What a Nanobody Needs to Bind a Panagrolaimus SXP/RAL-2 Protein

A phenylalanine on one helix of the target lay beneath all three binding loops (CDRs) of the starting nanobody. The target was an SXP/RAL-2 family protein from Panagrolaimus with an Ani s 5-like cation-binding domain, and the sequence may cover only one domain.

Target: MEMKLFVFFIFSTFVASKDLRLTKTIREEDFPFLLDVNEESKKEFTDVLFSWNITLTQKINLLDSWANKQSDGVKKDYEEWKSEVQGFINLMKTLHEKKTANYSAEAKLADQKFFEISQNDELTPQQKCEYFWNLYNFASEKVRNEAKLRSPSSYNCSEPPKFISKTFDIDHD

Starting nanobody: EVQLVESGGGLVQTGDSLRLSCAASGSISSPDPMAWFRQAPGKQRELVARVFGGEPPDYADFAKVRFTISRDTAKQTVYLQMSSLRPEDTAVYYCAVLASIDIYWGQGTQVTVSS

Predicted structure:
Amino acid sequence: MEMKLFVFFIFSTFVASKDLRLTKTIREEDFPFLLDVNEESKKEFTDVLFSWNITLTQKINLLDSWANKQSDGVKKDYEEWKSEVQGFINLMKTLHEKKTANYSAEAKLADQKFFEISQNDELTPQQKCEYFWNLYNFASEKVRNEAKLRSPSSYNCSEPPKFISKTFDIDHD
Amino acid sequence: EVQLVESGGGLVQTGDSLRLSCAASGSISSPDPMAWFRQAPGKQRELVARVFGGEPPDYADFAKVRFTISRDTAKQTVYLQMSSLRPEDTAVYYCAVLASIDIYWGQGTQVTVSS
């Protein structure tokens, strides 16, 4: 469950942002393939993962390049993790469509714009944050509540949320 | 790809009415949210009124009684009818639209209300 939440953050910044407003901690055990990777390689992985200023397409390419430098075992676990991430994203889209079927027309419009932002692989997390602010500001309180729009109230869009960048716990042993 | 042109501003006296128009060009769908904002000198830009989909218009408290927003979808135009104008309404009025995921702003139209 927690790994799937962080996966949403990586591939759908707004969705992960909404869930992480509850201050969940990103943990090393959420990335089991990092257990047999040295500290420098862990840092390379996390620097790409939490980058605020590259697109999702760029992140995937950099993470794939990182994995190709690792042992066969680490690479295999990374590829399985990616496959699980994609499967979870697809399931969440299906569940979301069912959950929103009874929204008012205005809430459906807001939700459609939310998904257009979140699924755009050519936007950086910073750009997605700015576009979510735009959507939030144009919506009435009623629409915000029905469509479950949340402002990125804990941070400005120029920096990643502090709880993500500060709470990643790197094992010393 | 979307351009907004405001018109209808000017110098008027307390108690007068004005109708602002905002004509949009480019790719706007009829449910795209549209709004009026205003900015007085040295103050932050503030919402006046907005229309989001088919929802009834939403107004700031100062505008609820005296101002009416309306939309002509066929002309891709939004209007702001302002009545009983006061000196406190003096500001640059901006039209905005949330088309797709982007906000587009007009250049603004000056409204000045003298005593």

Every structure here was modelled, and every statement about binding is a prediction drawn from those models, not a measurement. Residues are numbered sequentially along each chain, without an antibody numbering scheme. The phenylalanine was the target's Phe138.

1. In this binder, Arg50Lys, Glu55Arg and Ala96Leu together reduced predicted binding. In CDR2, Arg50 had hydrogen-bonded to the backbone of target Asn137, and Glu55 to target Glu106 and Ser140. Ala96 in CDR3 had grazed target Phe138. The variant had no reliable placement, perhaps because lysine lacks arginine's reach or leucine crowded the ring.

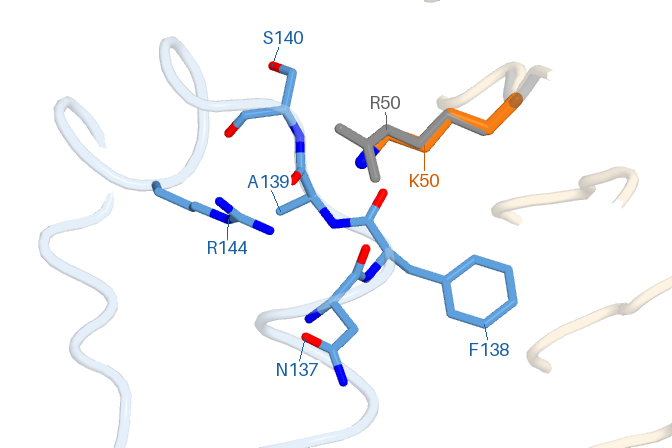
Arg50Lys overlaid on the earlier pose near target Asn137, Phe138 and Arg144, with the old side chain gray, the new one orange and target residues blue. In every panel, a dashed line is a polar contact in that particular model; only those that persist from model to model count as bonds in the text.

2. Asp32Ser, Arg50His and Ile103Asp probably left the binder holding the target less tightly in the model. Asp32 in CDR1 had formed a salt bridge with target Lys113, while Arg50 and CDR3's Ile103 had rested against target Phe138. No dependable pose emerged. Serine cannot form that bridge, and aspartate beside an aromatic face may have been costly.

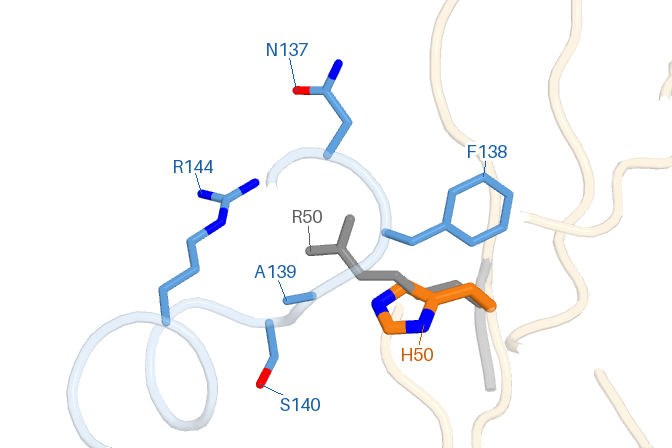
Arg50His overlaid on the earlier pose near target Asn137, Phe138 and Arg144.

3. The binder bearing Gly54Glu, Ser100Asn and Ile101Val underperformed the running best in predicted binding. Gly54 in CDR2 had made a backbone hydrogen bond to target Glu106. In CDR3, Ser100 had bonded to target Lys113 and Glu116, and Ile101 had lain against target Ile117 and Tyr131. The new placement was uncertain, but the smaller valine may have covered that patch less well.

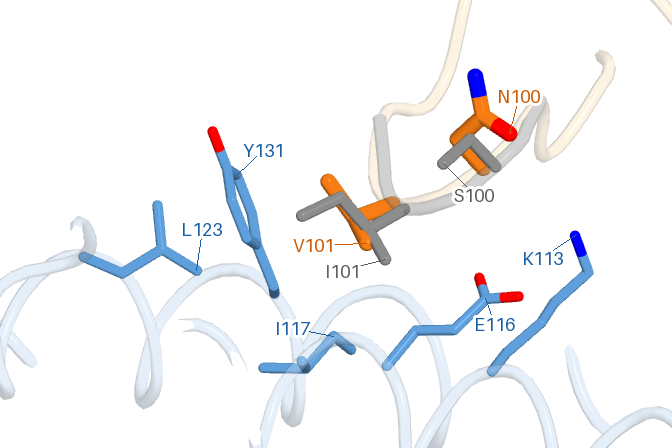
Ile101Val and Ser100Asn near target Lys113, Glu116, Ile117 and Tyr131.

4. Predicted binding strength for the Phe52Leu, Val97Gly and Ala99Val variant seemed lower than for the running best. Phe52 in CDR2 had nestled among target Leu109, Leu135, Phe138 and Val143, whereas CDR3's Val97 and Ala99 had only brushed the target. The model could not settle on a pose. Lost packing or a loop loosened by glycine could have contributed.

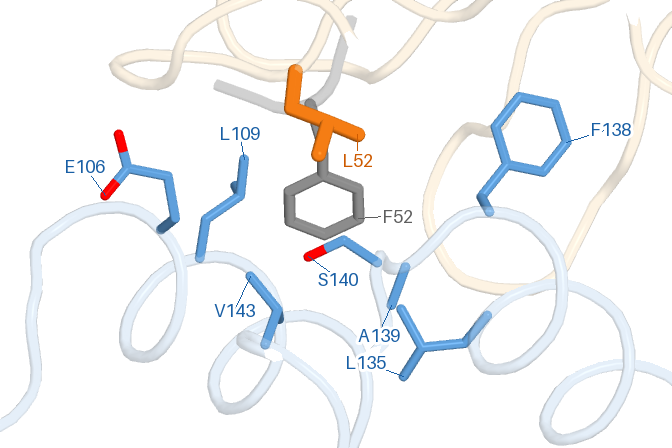
Phe52Leu overlaid on the earlier pose near target Leu109, Leu135, Phe138 and Val143.

5. Carrying Ser29Tyr, Phe52Lys and Ile103Ala, the binder was greatly improved in predicted binding and became the running best. Its pose shifted. Lys52 gave up the phenylalanine's packing, and neither it nor Tyr29 in CDR1 held a steady contact. Ala103 stayed against target Phe138 but left Asn134.

The binder's framework Phe37 now met target Trp133 and Asn137, and its Arg50 reached target Ala139. The Asp32 salt bridge and Pro33 packing with target Lys113 disappeared, as did Arg50's bond to Asn137. The new seating plausibly explained the gain, though no single mutation could be credited.

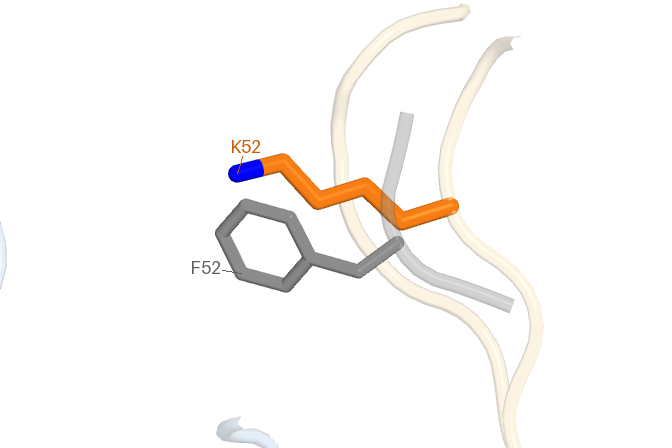
Phe52Lys, with the old binder overlaid on the new pose and no target residue near enough to draw.

6. After Ile101Phe and Asp102Trp, the binder was predicted to bind far more loosely. Ile101 had packed against target Lys113, Ile117 and Tyr131, with a backbone hydrogen bond to Asn134. Asp102 had only skimmed target Tyr131 and Asn134. No trustworthy pose was found, possibly because adjacent large rings overfilled this part of CDR3.

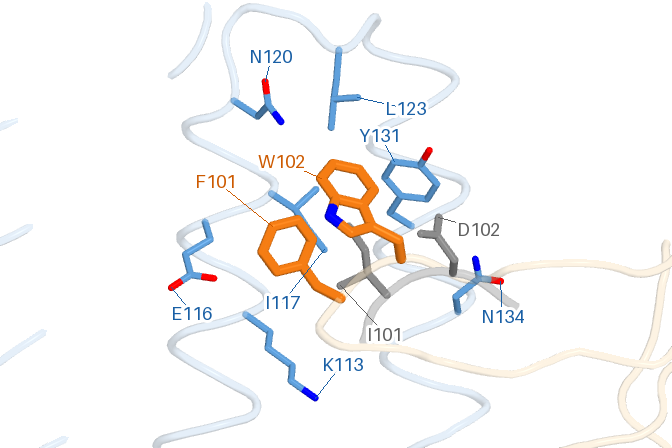
Ile101Phe and Asp102Trp near target Lys113, Ile117, Tyr131 and Asn134.

7. In this binder, Lys52Ile, Ser100Gly and Ala103Val sharply reduced predicted binding. Lys52 had lacked a steady partner and Ser100 had grazed target Lys113, but Ala103 had sat against target Phe138. The variant could not be placed reliably. Branched valine may have been too bulky there, or glycine may have slackened the loop.

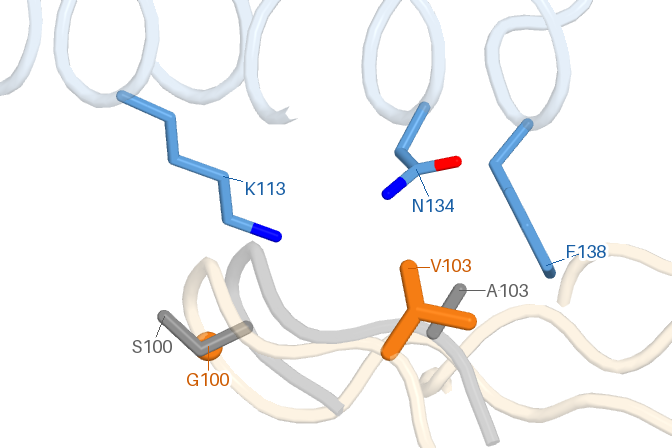
Ala103Val and Ser100Gly near target Lys113, Asn134 and Phe138.

8. Leu98Lys, Ser100Gln and Ala103Thr probably left the modelled binder holding the target much less tightly. Leu98 in CDR3 had covered target Asn134 and Phe138, Ala103 had shared that ring, and Ser100 had been peripheral. The pose became uncertain. Bringing a charge and a branched polar group against a hydrophobic surface was a plausible cause.

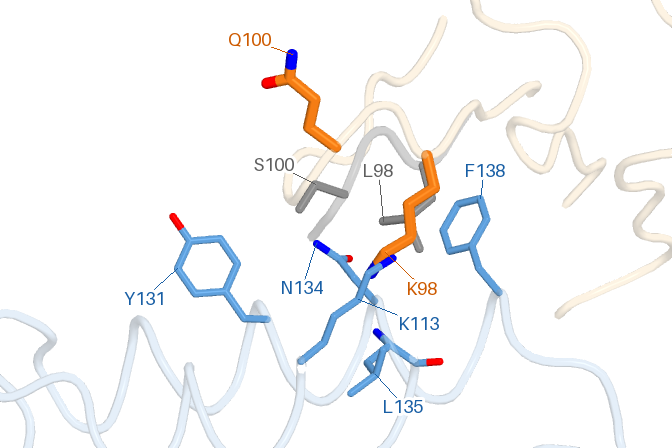
Leu98Lys and Ser100Gln overlaid on the earlier pose near target Lys113, Asn134 and Phe138.

9. The binder bearing Pro33Met, Ala96Pro and Ser100Ile fell far below the running best in predicted binding. Pro33 and Ala96 had both touched target Phe138, while Ser100 had only edged Lys113. No firm placement resulted. Methionine may have crowded the ring, and proline, which lacks a backbone NH, may have disturbed the base of CDR3.

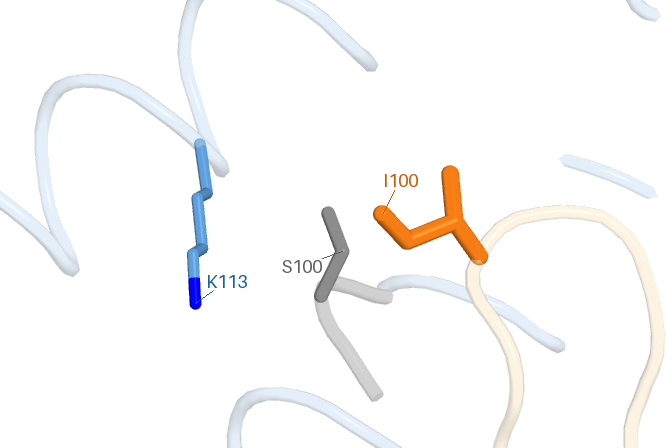
Ser100Ile overlaid on the earlier pose near target Lys113.

10. Predicted binding strength for the Glu55Thr and Asp102Pro variant seemed far lower than for the running best. Glu55 had sat near the like-charged target Glu106, and Asp102 had lightly touched target Tyr131 and Asn134. Removing a repulsion should ordinarily help, yet the model found no convincing pose. The contacts did not explain this result.

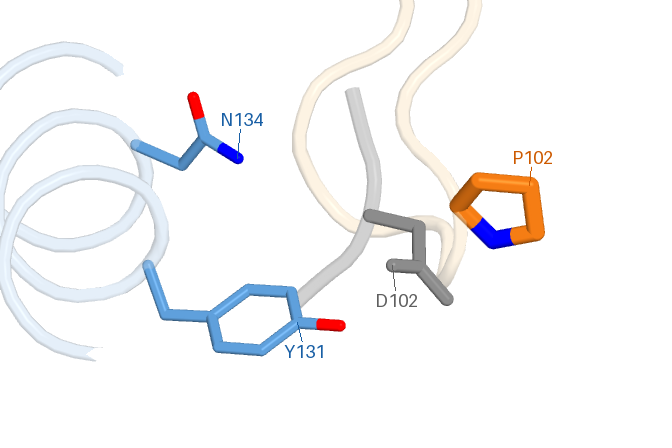
Asp102Pro overlaid on the earlier pose near target Tyr131 and Asn134.

11. Carrying Pro33Thr and Asp58Glu, the binder was severely impaired in predicted binding. Pro33 had lain against target Phe138, and Asp58 in CDR2 had hydrogen-bonded to the backbone of target Glu141 despite their like charges. The placement became unreliable. Longer glutamate may have spoiled that geometry, while threonine gave up proline's rigidity.

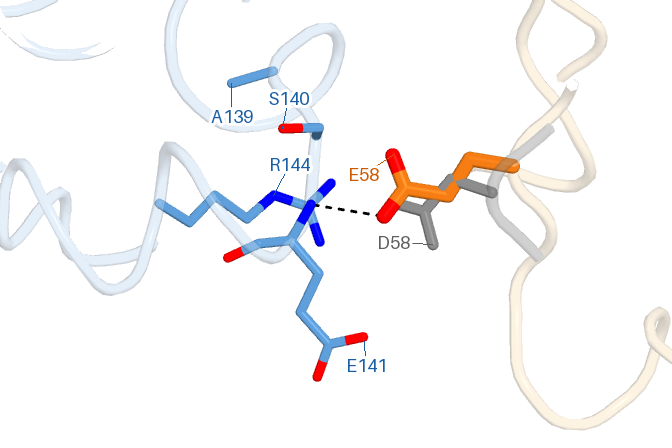
Asp58Glu near target Ser140, Glu141 and Arg144.

12. After Arg50Lys, Val97Thr and Leu98Phe, the binder was expected to bind much more loosely. Arg50 had stretched along target Phe138, Ala139 and Ser140, Leu98 had met Asn134 and Phe138, and Val97 had grazed the ring. No dependable pose remained. Lysine lacks arginine's flat guanidinium group, and phenylalanine may have fitted leucine's space poorly.

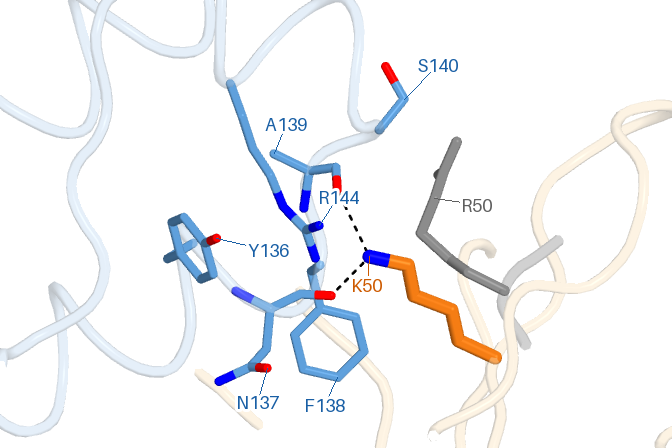
Arg50Lys near target Phe138, Ala139, Ser140 and Arg144.

13. In this binder, Asp58Asn and Ala96Ile greatly reduced predicted binding. Asp58 had bonded to the backbone of target Glu141, and Ala96 had abutted target Phe138. The model gave no secure placement. Asparagine removed a like charge, but it may have weakened the bond, or isoleucine may have lacked room.

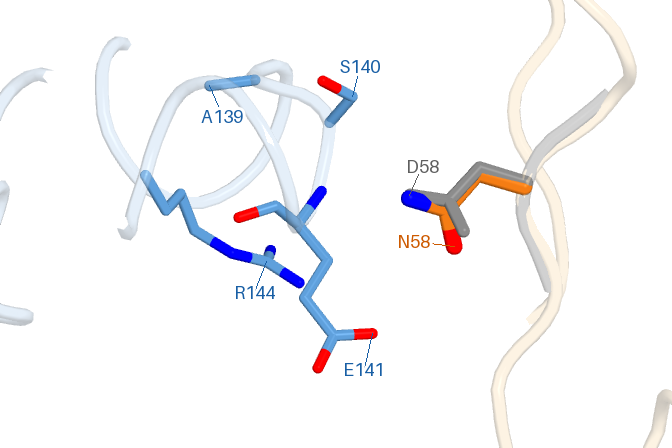
Asp58Asn overlaid on the earlier pose near target Ser140, Glu141 and Arg144.

14. Gly54Glu, Ile101Tyr and Asp102Pro probably left the binder holding the target more tightly in the model, and this became the running best. Tyr101 kept isoleucine's packing against target Lys113, Ile117 and Tyr131 and extended it to Asn134 and Leu135. Pro102 settled against Tyr131, and the backbone hydrogen bond to Asn134 now came from binder Ala103 instead of residue 101. Position 54 had no steady contact before or after.

Broader CDR3 packing was the likeliest explanation. Gly54Glu and Asp102Pro had each appeared in a losing variant, which showed how poorly a grouped result judges a single mutation.

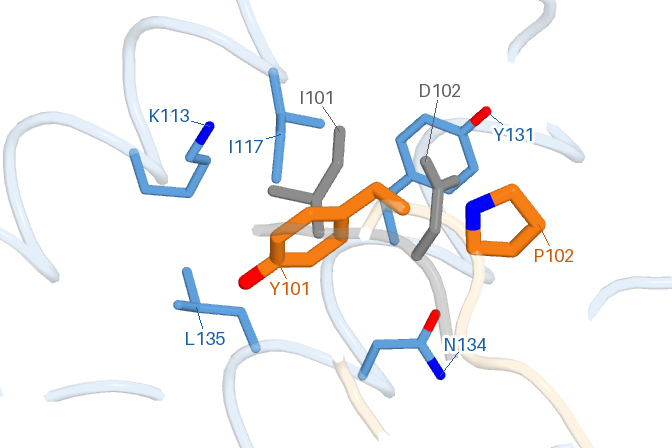
Ile101Tyr and Asp102Pro near target Lys113, Ile117, Tyr131, Asn134 and Leu135.

15. The binder bearing Pro31Asp and Ala99Ile outperformed the running best in predicted binding and replaced it. Neither position, in CDR1 and CDR3 respectively, held a steady target contact before or after. In the framework, Arg45 gained a hydrogen bond to target Tyr155, while Gln44 lost its packing there. Any effect was presumably indirect, perhaps through loop shape.

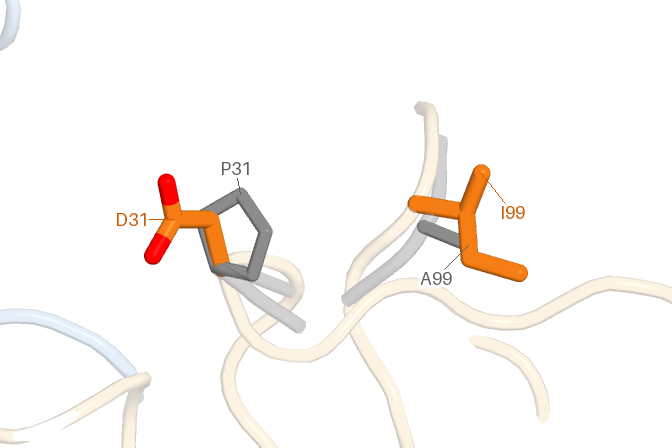
Pro31Asp and Ala99Ile, with no target residue near enough to draw.

16. Predicted binding strength for the Asp58Tyr and Ala96Leu variant seemed far lower than for the running best. Asp58 had by now rested against target Ser140, near Glu141, and Ala96 against Phe138. No reliable pose was obtained. Both replacements were much larger, so crowding was a reasonable inference.

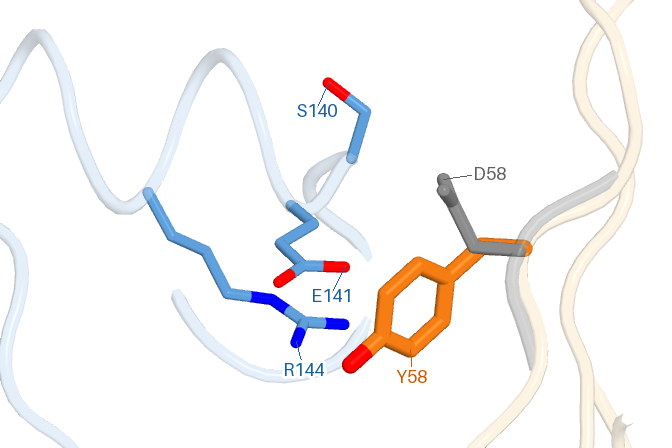
Asp58Tyr overlaid on the earlier pose near target Ser140, Glu141 and Arg144.

The best design overall was variant 15, which carried forward the mutations of variants 5 and 14. Its predicted binding far exceeded that of the start, and its interface was modelled with confidence.

Final nanobody: EVQLVESGGGLVQTGDSLRLSCAASGSIYSDDPMAWFRQAPGKQRELVARVKGEEPPDYADFAKVRFTISRDTAKQTVYLQMSSLRPEDTAVYYCAVLISYPAYWGQGTQVTVSS

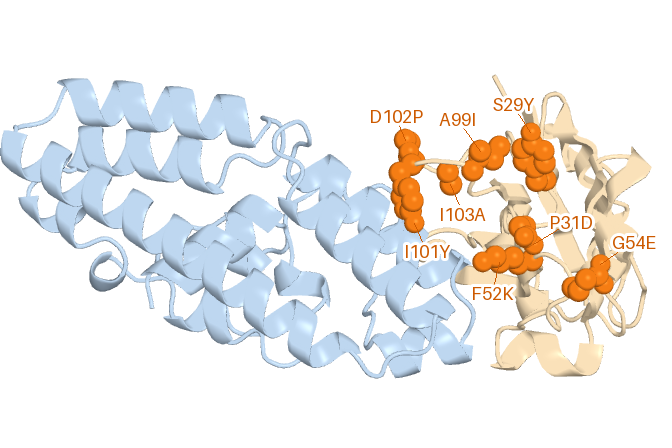
The final complex, with the target pale blue, the binder pale orange and side chains that differ from the start as orange spheres.

The predictions favored a binder that enclosed target Phe138 with compact nonpolar side chains: Pro33, Ala35, Ala96, Leu98 and Ala103. Binder Arg50 lay along the same ring and hydrogen-bonded to its backbone. They also favored Tyr101 across target Lys113, Ile117, Tyr131, Asn134 and Leu135, with Pro102 against Glu130 and Tyr131.

The framework mattered in the final model too, with aromatic Phe37 and Trp105 against target Trp133, and Arg45 bonded to target Tyr155. At the edge, binder Lys52 formed a salt bridge with target Glu106, and the short Asp58 rested against target Ser140.

The predictions argued against larger or more polar residues around target Phe138, and against replacing binder Ala96, Arg50 or Asp58. Removing the like charges at binder positions 55 and 58 brought no predicted gain in the combinations tried. Because every variant combined mutations, these preferences remained inferences about individual positions.